Scientist: The binder covers a surface of the PemK-like protein from Eubacteriales formed by a helix and a neighbouring strand and loop.

The target is: MITEGEIWLVNFPFEENPNQFLPRPVIVLNVDLPQILSTKVTKHDPRATDRYDTPIQYWKEANLKYPSTARVSKTVPLKLSNFIHFIGRANFNDLLKIQEMYTEFFFKHM

The starting minibinder is: MSDEEKKKYTYFFFFKVPNPGGLRLLVVIRIPSSAPTDEEELKKEAEERLRKRLEARGATGEFHFFRVVVI

The two are predicted to dock like this:
């Protein structure tokens, strides 16, 4: 069972060509089957041009290999078939900050 | 450690908000509290805040409570 706060490697859709996928880590924000709302995780630093980029402070305990950023603006609904393997679980404080940031993103772009 | 520092609570209320795109979205309302408070009273405050934010954006204001977390 996939739950909020889990970090998984997934087949992540390419924005320009949604028939193409790349393996990417994501953090699960919301499970509303058959859809699993997930935020792209990247090893790049937060970008100054995207205020919703949220650093993952406790990346080591989440089993990430590098300091990582949750790219909240790249949050997409996924299906179970997109999920490849479990990586780890986000620290509770990191998950809350990301969920709060997504809440602000949602209201800004609704 | 002072009692004030030990007794500070933050309530996180989670709601599911229907979205015309079909996915119900999970939103979070943070309510800090300096003392133990009736969770149901704070939930009503969180619902009011969420309703106002949705209405300010022209939405229907429909939502469903999901869970609360206290830190």
């Amino acid at each position: 069972m996939i739950t909020e706060g889990e970090i998984w490697l997934v087949n992540f859709p390419f924005e320009e060509n949604p028939n193409q996928f790349l393996p990417r880590p994501v953090i699960v924000l919301n499970v509303d089957l058959p859809q699993i709302l997930s935020t792209k995780v990247t090893k790049h630093d937060p970008r100054a041009t995207d205020r919703y980029d949220t650093p993952i402070q406790y990346w080591k305990e989440a089993n990430l290999k590098y300091p990582s950023t949750a790219r909240v603006s790249k949050t997409v609904p996924l299906k179970l078939s997109n999920f490849i393997h479990f990586i780890g679980r986000a620290n509770f404080n990191d998950l809350l900050k990301i969920q709060e940031m997504y809440t602000e993103f949602f209201f800004k772009h609704m | 450690m002072s009692d004030e520092e030990k007794k500070k609570y933050t309530y996180f209320f989670f709601f599911k908000v229907p979205n015309p795109g079909g996915l119900r979205l999970l939103v979070v309302i943070r309510i800090p509290s300096s003392a133990p408070t009736d969770e149901e009273e704070l939930k009503k405050e969180a619902e009011e805040r969420l309703r106002k934010r949705l209405e300010a954006r022209g939405a229907t204001g429909e939502f469903h409570f999901f869970r609360v977390v206290v830190i």

Colleague: The binder's sheet lies against the target helix from F92 to F106, its own helix meets target F107, and a loop reaches target D32. These structures and all the binding outcomes are predictions, with no measurements behind them. Each mutant is built on the best design so far, the reference, and compared with it.

Scientist: Is the effect of the binder edits R24→P + R53→L + L54→M on affinity positive, negative, or null?

Colleague: Essentially null, as predicted. Positions 24 and 53 give up salt bridges to target D32 and E104. Binder K16 picks up D32, perhaps compensating, and L53 and M54 still touch target F107.

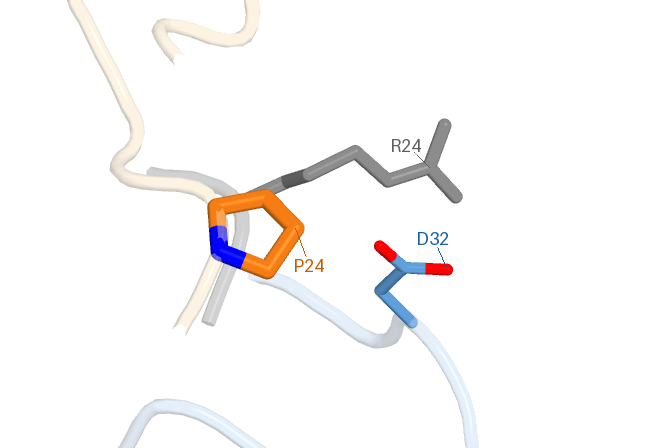
R24→P is shown beside target D32, with the old side chain gray, the new one orange and target residues blue. These views use one predicted model apiece and draw its polar contacts as dashes; the text goes by what most predictions agree on, which may be fewer bonds.

Scientist: Tell me what F12→Y + R24→Y + V27→N does to affinity.

Colleague: Lowers it sharply in the prediction, leaving no reliable pose. Binder V27 normally rests on target T103 and F106, where polar asparagine may fit poorly, though either tyrosine could contribute.

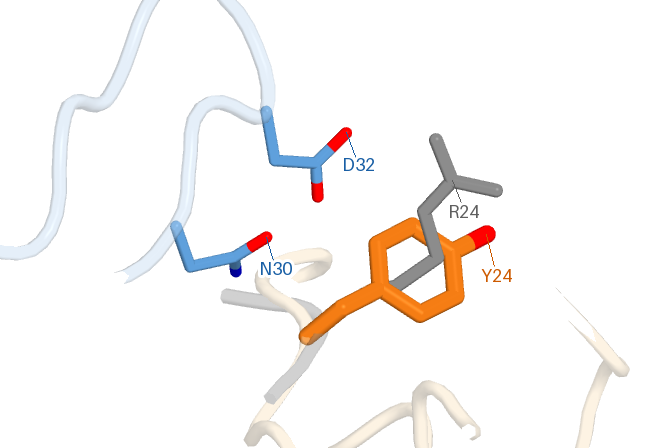
R24→Y is laid onto the earlier pose near target N30 and D32.

Scientist: Would L23→F + L26→S + V28→Y bind weaker than the reference, or stronger?

Colleague: Much weaker, the prediction says, with no dependable placement. Binder V28 sits against target Q99 and E100 while its backbone hydrogen-bonds to T103, so tyrosine may be too bulky there.

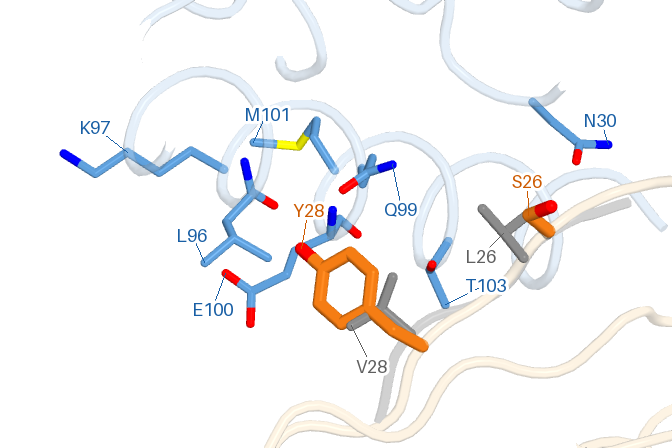
V28→Y and L26→S are overlaid on the earlier pose near target N30, Q99, E100 and T103.

Scientist: Is F12→Y + R24→Q + R30→H positive, negative, or null?

Colleague: Strongly negative for predicted binding, and the pose is uncertain. The replaced arginines pair with target D32 and E100 in the reference, and removing both charges plausibly hurts on this acidic surface.

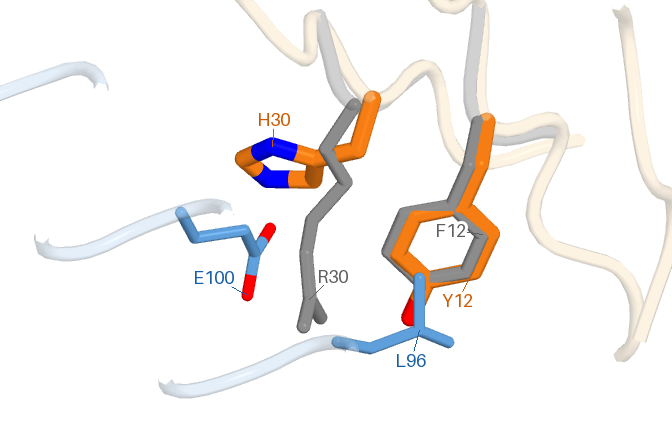
R30→H and F12→Y are placed on the earlier pose beside target L96 and E100.

Scientist: What does F12→Y + R24→Q + L54→H do to affinity?

Colleague: Lowers it, as modelled. Binder Q24 keeps the backbone hydrogen bonds but loses the salt bridge to target D32. Binder Y12 leaves target E100, and H54 only grazes target F107, suggesting looser packing.

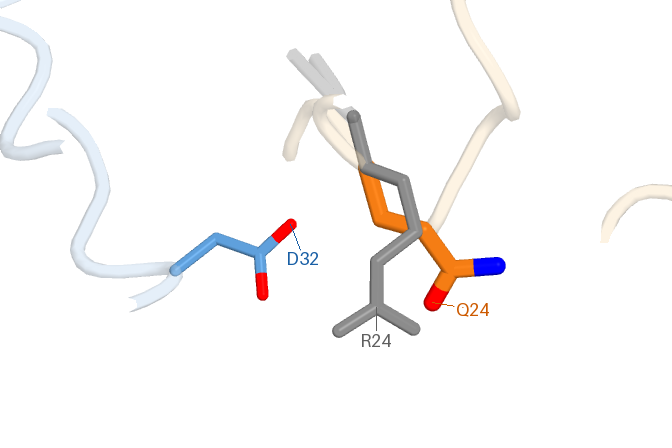
R24→Q appears beside target D32.

Scientist: Would R24→P + L25→V + I71→V bind weaker or stronger?

Colleague: Stronger, by prediction, so this becomes the reference. Binder V25 adds target Y102 to its F106 contact, V71 stays on target F92, and P24 nearly lets go of target D32. Valine suits strands and proline may stiffen the loop, but their contributions can't be separated.

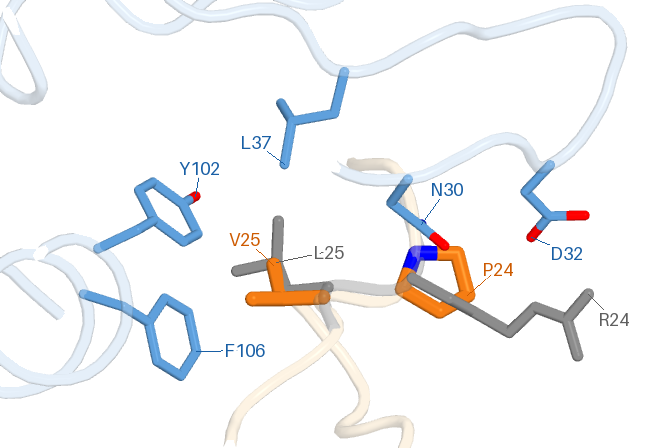
L25→V and R24→P are shown with target D32, Y102 and F106.

Scientist: Is the effect of L26→R + R30→Q + R53→M positive, negative, or null?

Colleague: Negative, by a large computed margin. Binder R26 gains a salt bridge to target E4 and a hydrogen bond to N30, but positions 30 and 53 lose their bridges to target E100 and E104. Those losses may outweigh the gains.

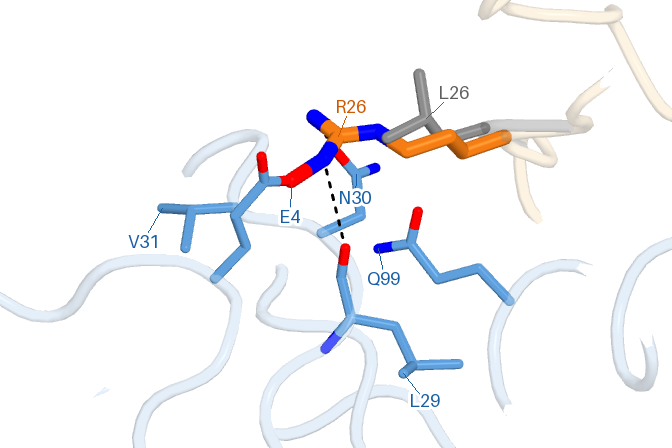
L26→R is drawn with target E4, N30 and Q99.

Scientist: Tell me what N19→M + R53→L + R57→E does.

Colleague: It lowers predicted affinity greatly, and no trustworthy pose emerges. In the reference, binder R53 pairs with target E104, and R57 hydrogen-bonds to the backbone of target F107. Removing both and adding a negative charge near E104 may be too much together.

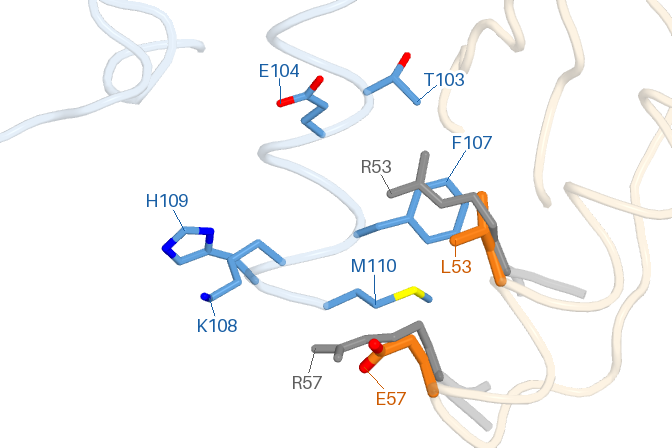
R57→E and R53→L appear with target E104, F107 and M110.

Scientist: Would L23→D + L26→N + V28→I be weaker or stronger?

Colleague: Far weaker, as computed. Binder N26 gains a hydrogen bond to target N30, but I28 and F12 lose target E100, F14 loses target L96, and R57 stops packing against target F107. The edits seem to loosen the fit broadly.

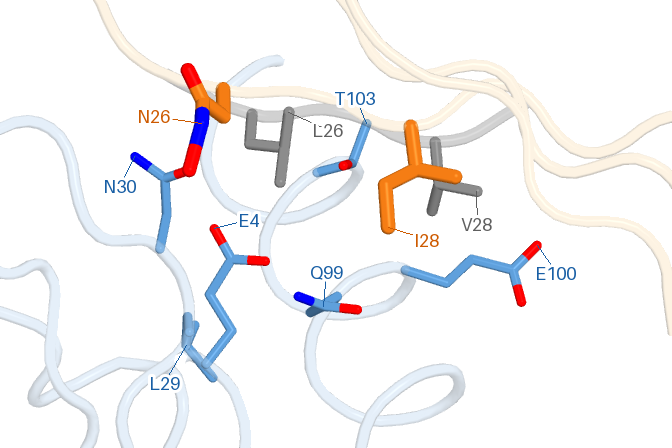
L26→N and V28→I are shown with target N30, Q99, E100 and T103.

Scientist: Positive, negative, or null for K16→R + L23→M + V28→K?

Colleague: Heavily negative in the prediction, without a credible pose. Every mutant replacing binder V28 has fared badly, suggesting the spot beside target Q99 prefers compact valine, although other edits always come along.

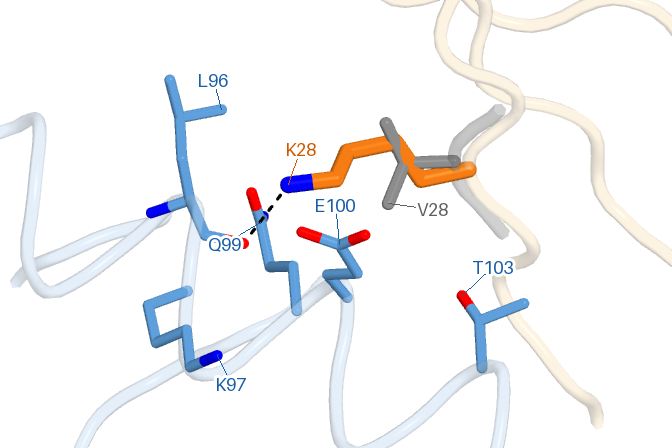
V28→K is drawn among target L96, Q99, E100 and T103.

Scientist: What does Y11→W + L23→K + R53→K do to affinity?

Colleague: Leaves predicted affinity about unchanged, so the reference stays. Binder K23 adds a salt bridge to target D32 and a hydrogen bond to the L33 backbone. Binder K53 keeps arginine's partners, and position 11 still makes no lasting contact. The contacts don't explain why nothing improves.

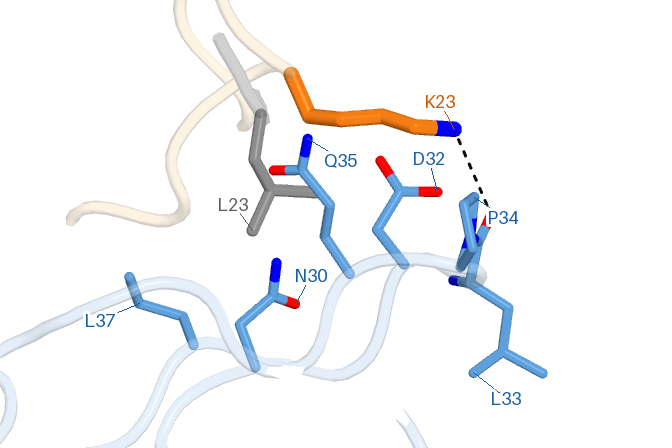
L23→K appears with target D32, L33 and Q35.

Scientist: Would L23→K + R53→K + R57→A bind weaker or stronger?

Colleague: Probably neither; the predictions are roughly equal. Binder K23 gains a hydrogen bond to the backbone of target L33, while K53 loses target E104 and A57 keeps only target M110. Gains and losses may cancel.

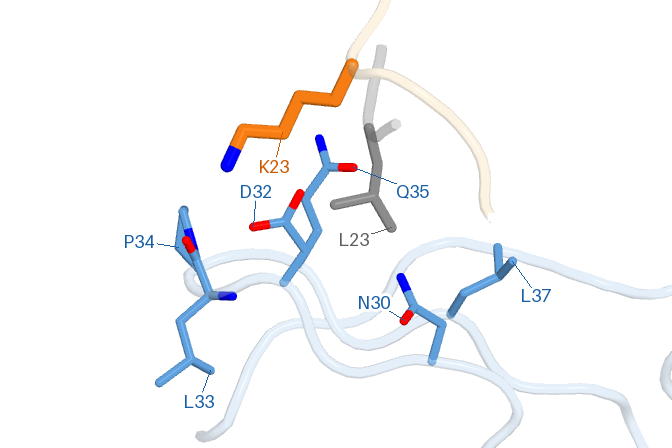
L23→K is shown beside target L33, P34 and Q35.

Scientist: Is L26→A + R30→Q + L50→S positive, negative, or null?

Colleague: Very negative, as modelled, and the binder sits differently. Its Q30 lacks the bridge to target E100, S50 leaves target F107, and A26 now meets target F92 and Q99. The smaller side chains may no longer hold the original alignment.

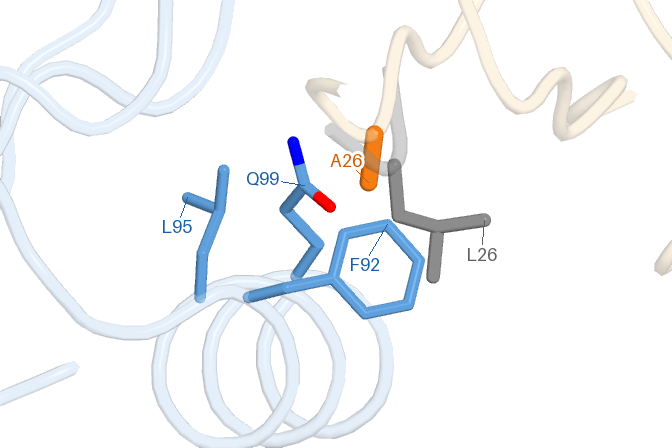
L26→A appears with target F92, L95 and Q99, the old binder laid onto the new pose.

Scientist: Tell me what L23→K + L26→Q + R57→A does to affinity.

Colleague: Raises it, according to the prediction, making this the reference. Binder K23 and Q26 touch target Q35 and N30, respectively, as the leucines do, and A57 keeps target M110 but not F107. Long polar side chains may suit that polar strand and loop, though the contacts offer no clear explanation.

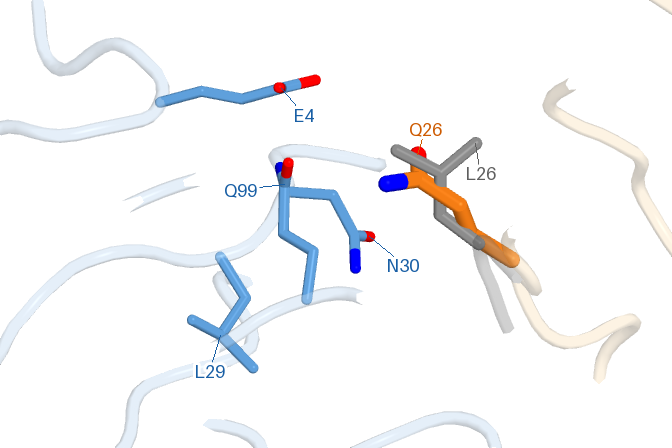
L26→Q is drawn with target E4, L29, N30 and Q99.

Scientist: Would V17→I + V25→I + R53→K bind weaker than that, or stronger?

Colleague: Weaker is the expectation. Both isoleucines stay on target F106, but binder N19 and V27 lose it, hinting at crowding. That happens even though binder K53 keeps its partners and K23 gains a bridge to target D32.

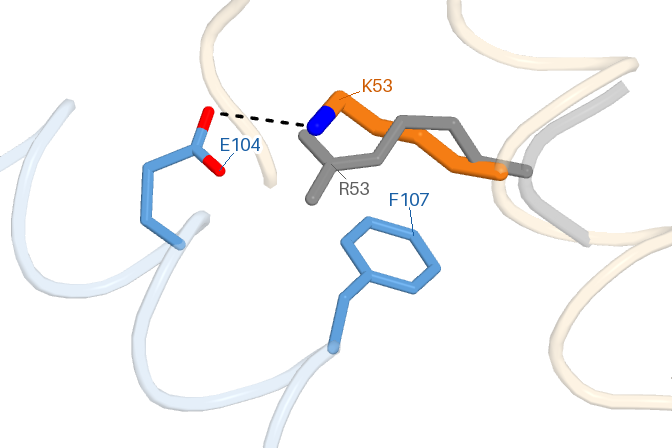
R53→K is shown with target E104 and F107.

Scientist: Is the effect of T10→S + R53→K + L54→M positive, negative, or null?

Colleague: Positive, as computed, and these edits are kept. Binder K53 preserves the bridge to target E104, M54 stays on target F107, and position 10 has no stable contact. Binder K23 gains bonds to target D32 and L33, but it does so in the previous mutant too, so the cause is unclear.

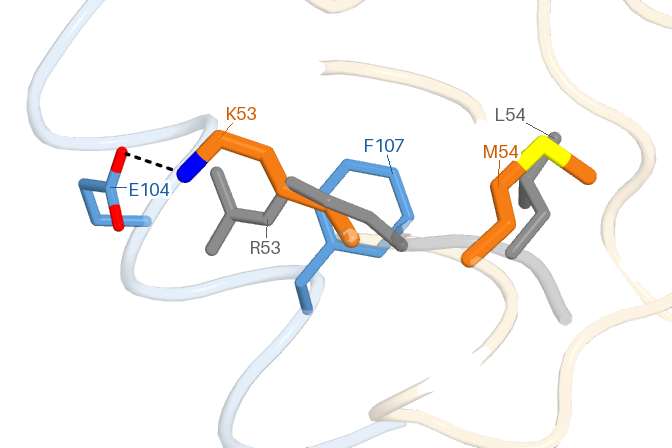
R53→K and L54→M appear beside target E104 and F107.

Scientist: Which design is best overall?

Colleague: That one, with a confidently modelled interface and far better predicted binding than the start. It carries T10→S + L23→K + R24→P + L25→V + L26→Q + R53→K + L54→M + R57→A + I71→V.

Its sequence is: MSDEEKKKYSYFFFFKVPNPGGKPVQVVIRIPSSAPTDEEELKKEAEERLRKKMEAAGATGEFHFFRVVVV

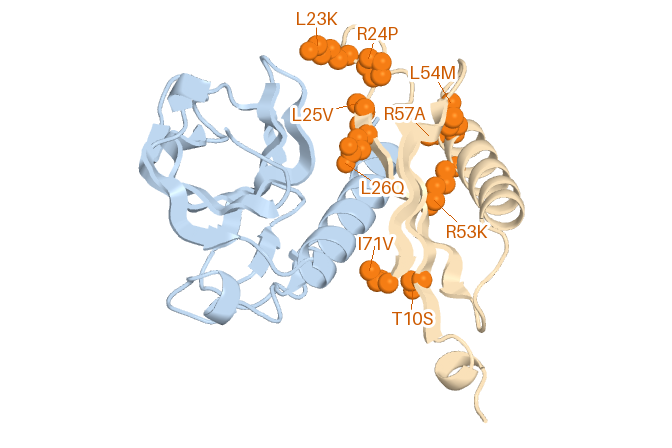
The final complex shows the target in pale blue and the binder in pale orange, with side chains that differ from the start as orange spheres.

Scientist: So what does this target want from a binder?

Colleague: The predictions favor nonpolar cover along its helix. Binder F12, F14, V69 and V71 cover target F92 and L96, V25 and V27 meet target F106, and L50 and M54 meet target F107. Compact binder V28 holds a backbone hydrogen bond to target T103.

Around that core they favor positive charges, with binder K23, R30, K53 and R67 facing target D32, E100, E104 and E4, respectively, plus glutamine at 26 beside target N30. The binder's arginines at 24 and 57 are dispensable.

Because the edits come in groups, the cautions are inferences: avoid enlarging binder V28, removing the charge of R30, putting polar residues at 27, 50 or 54, or adding acids at 23 or 57.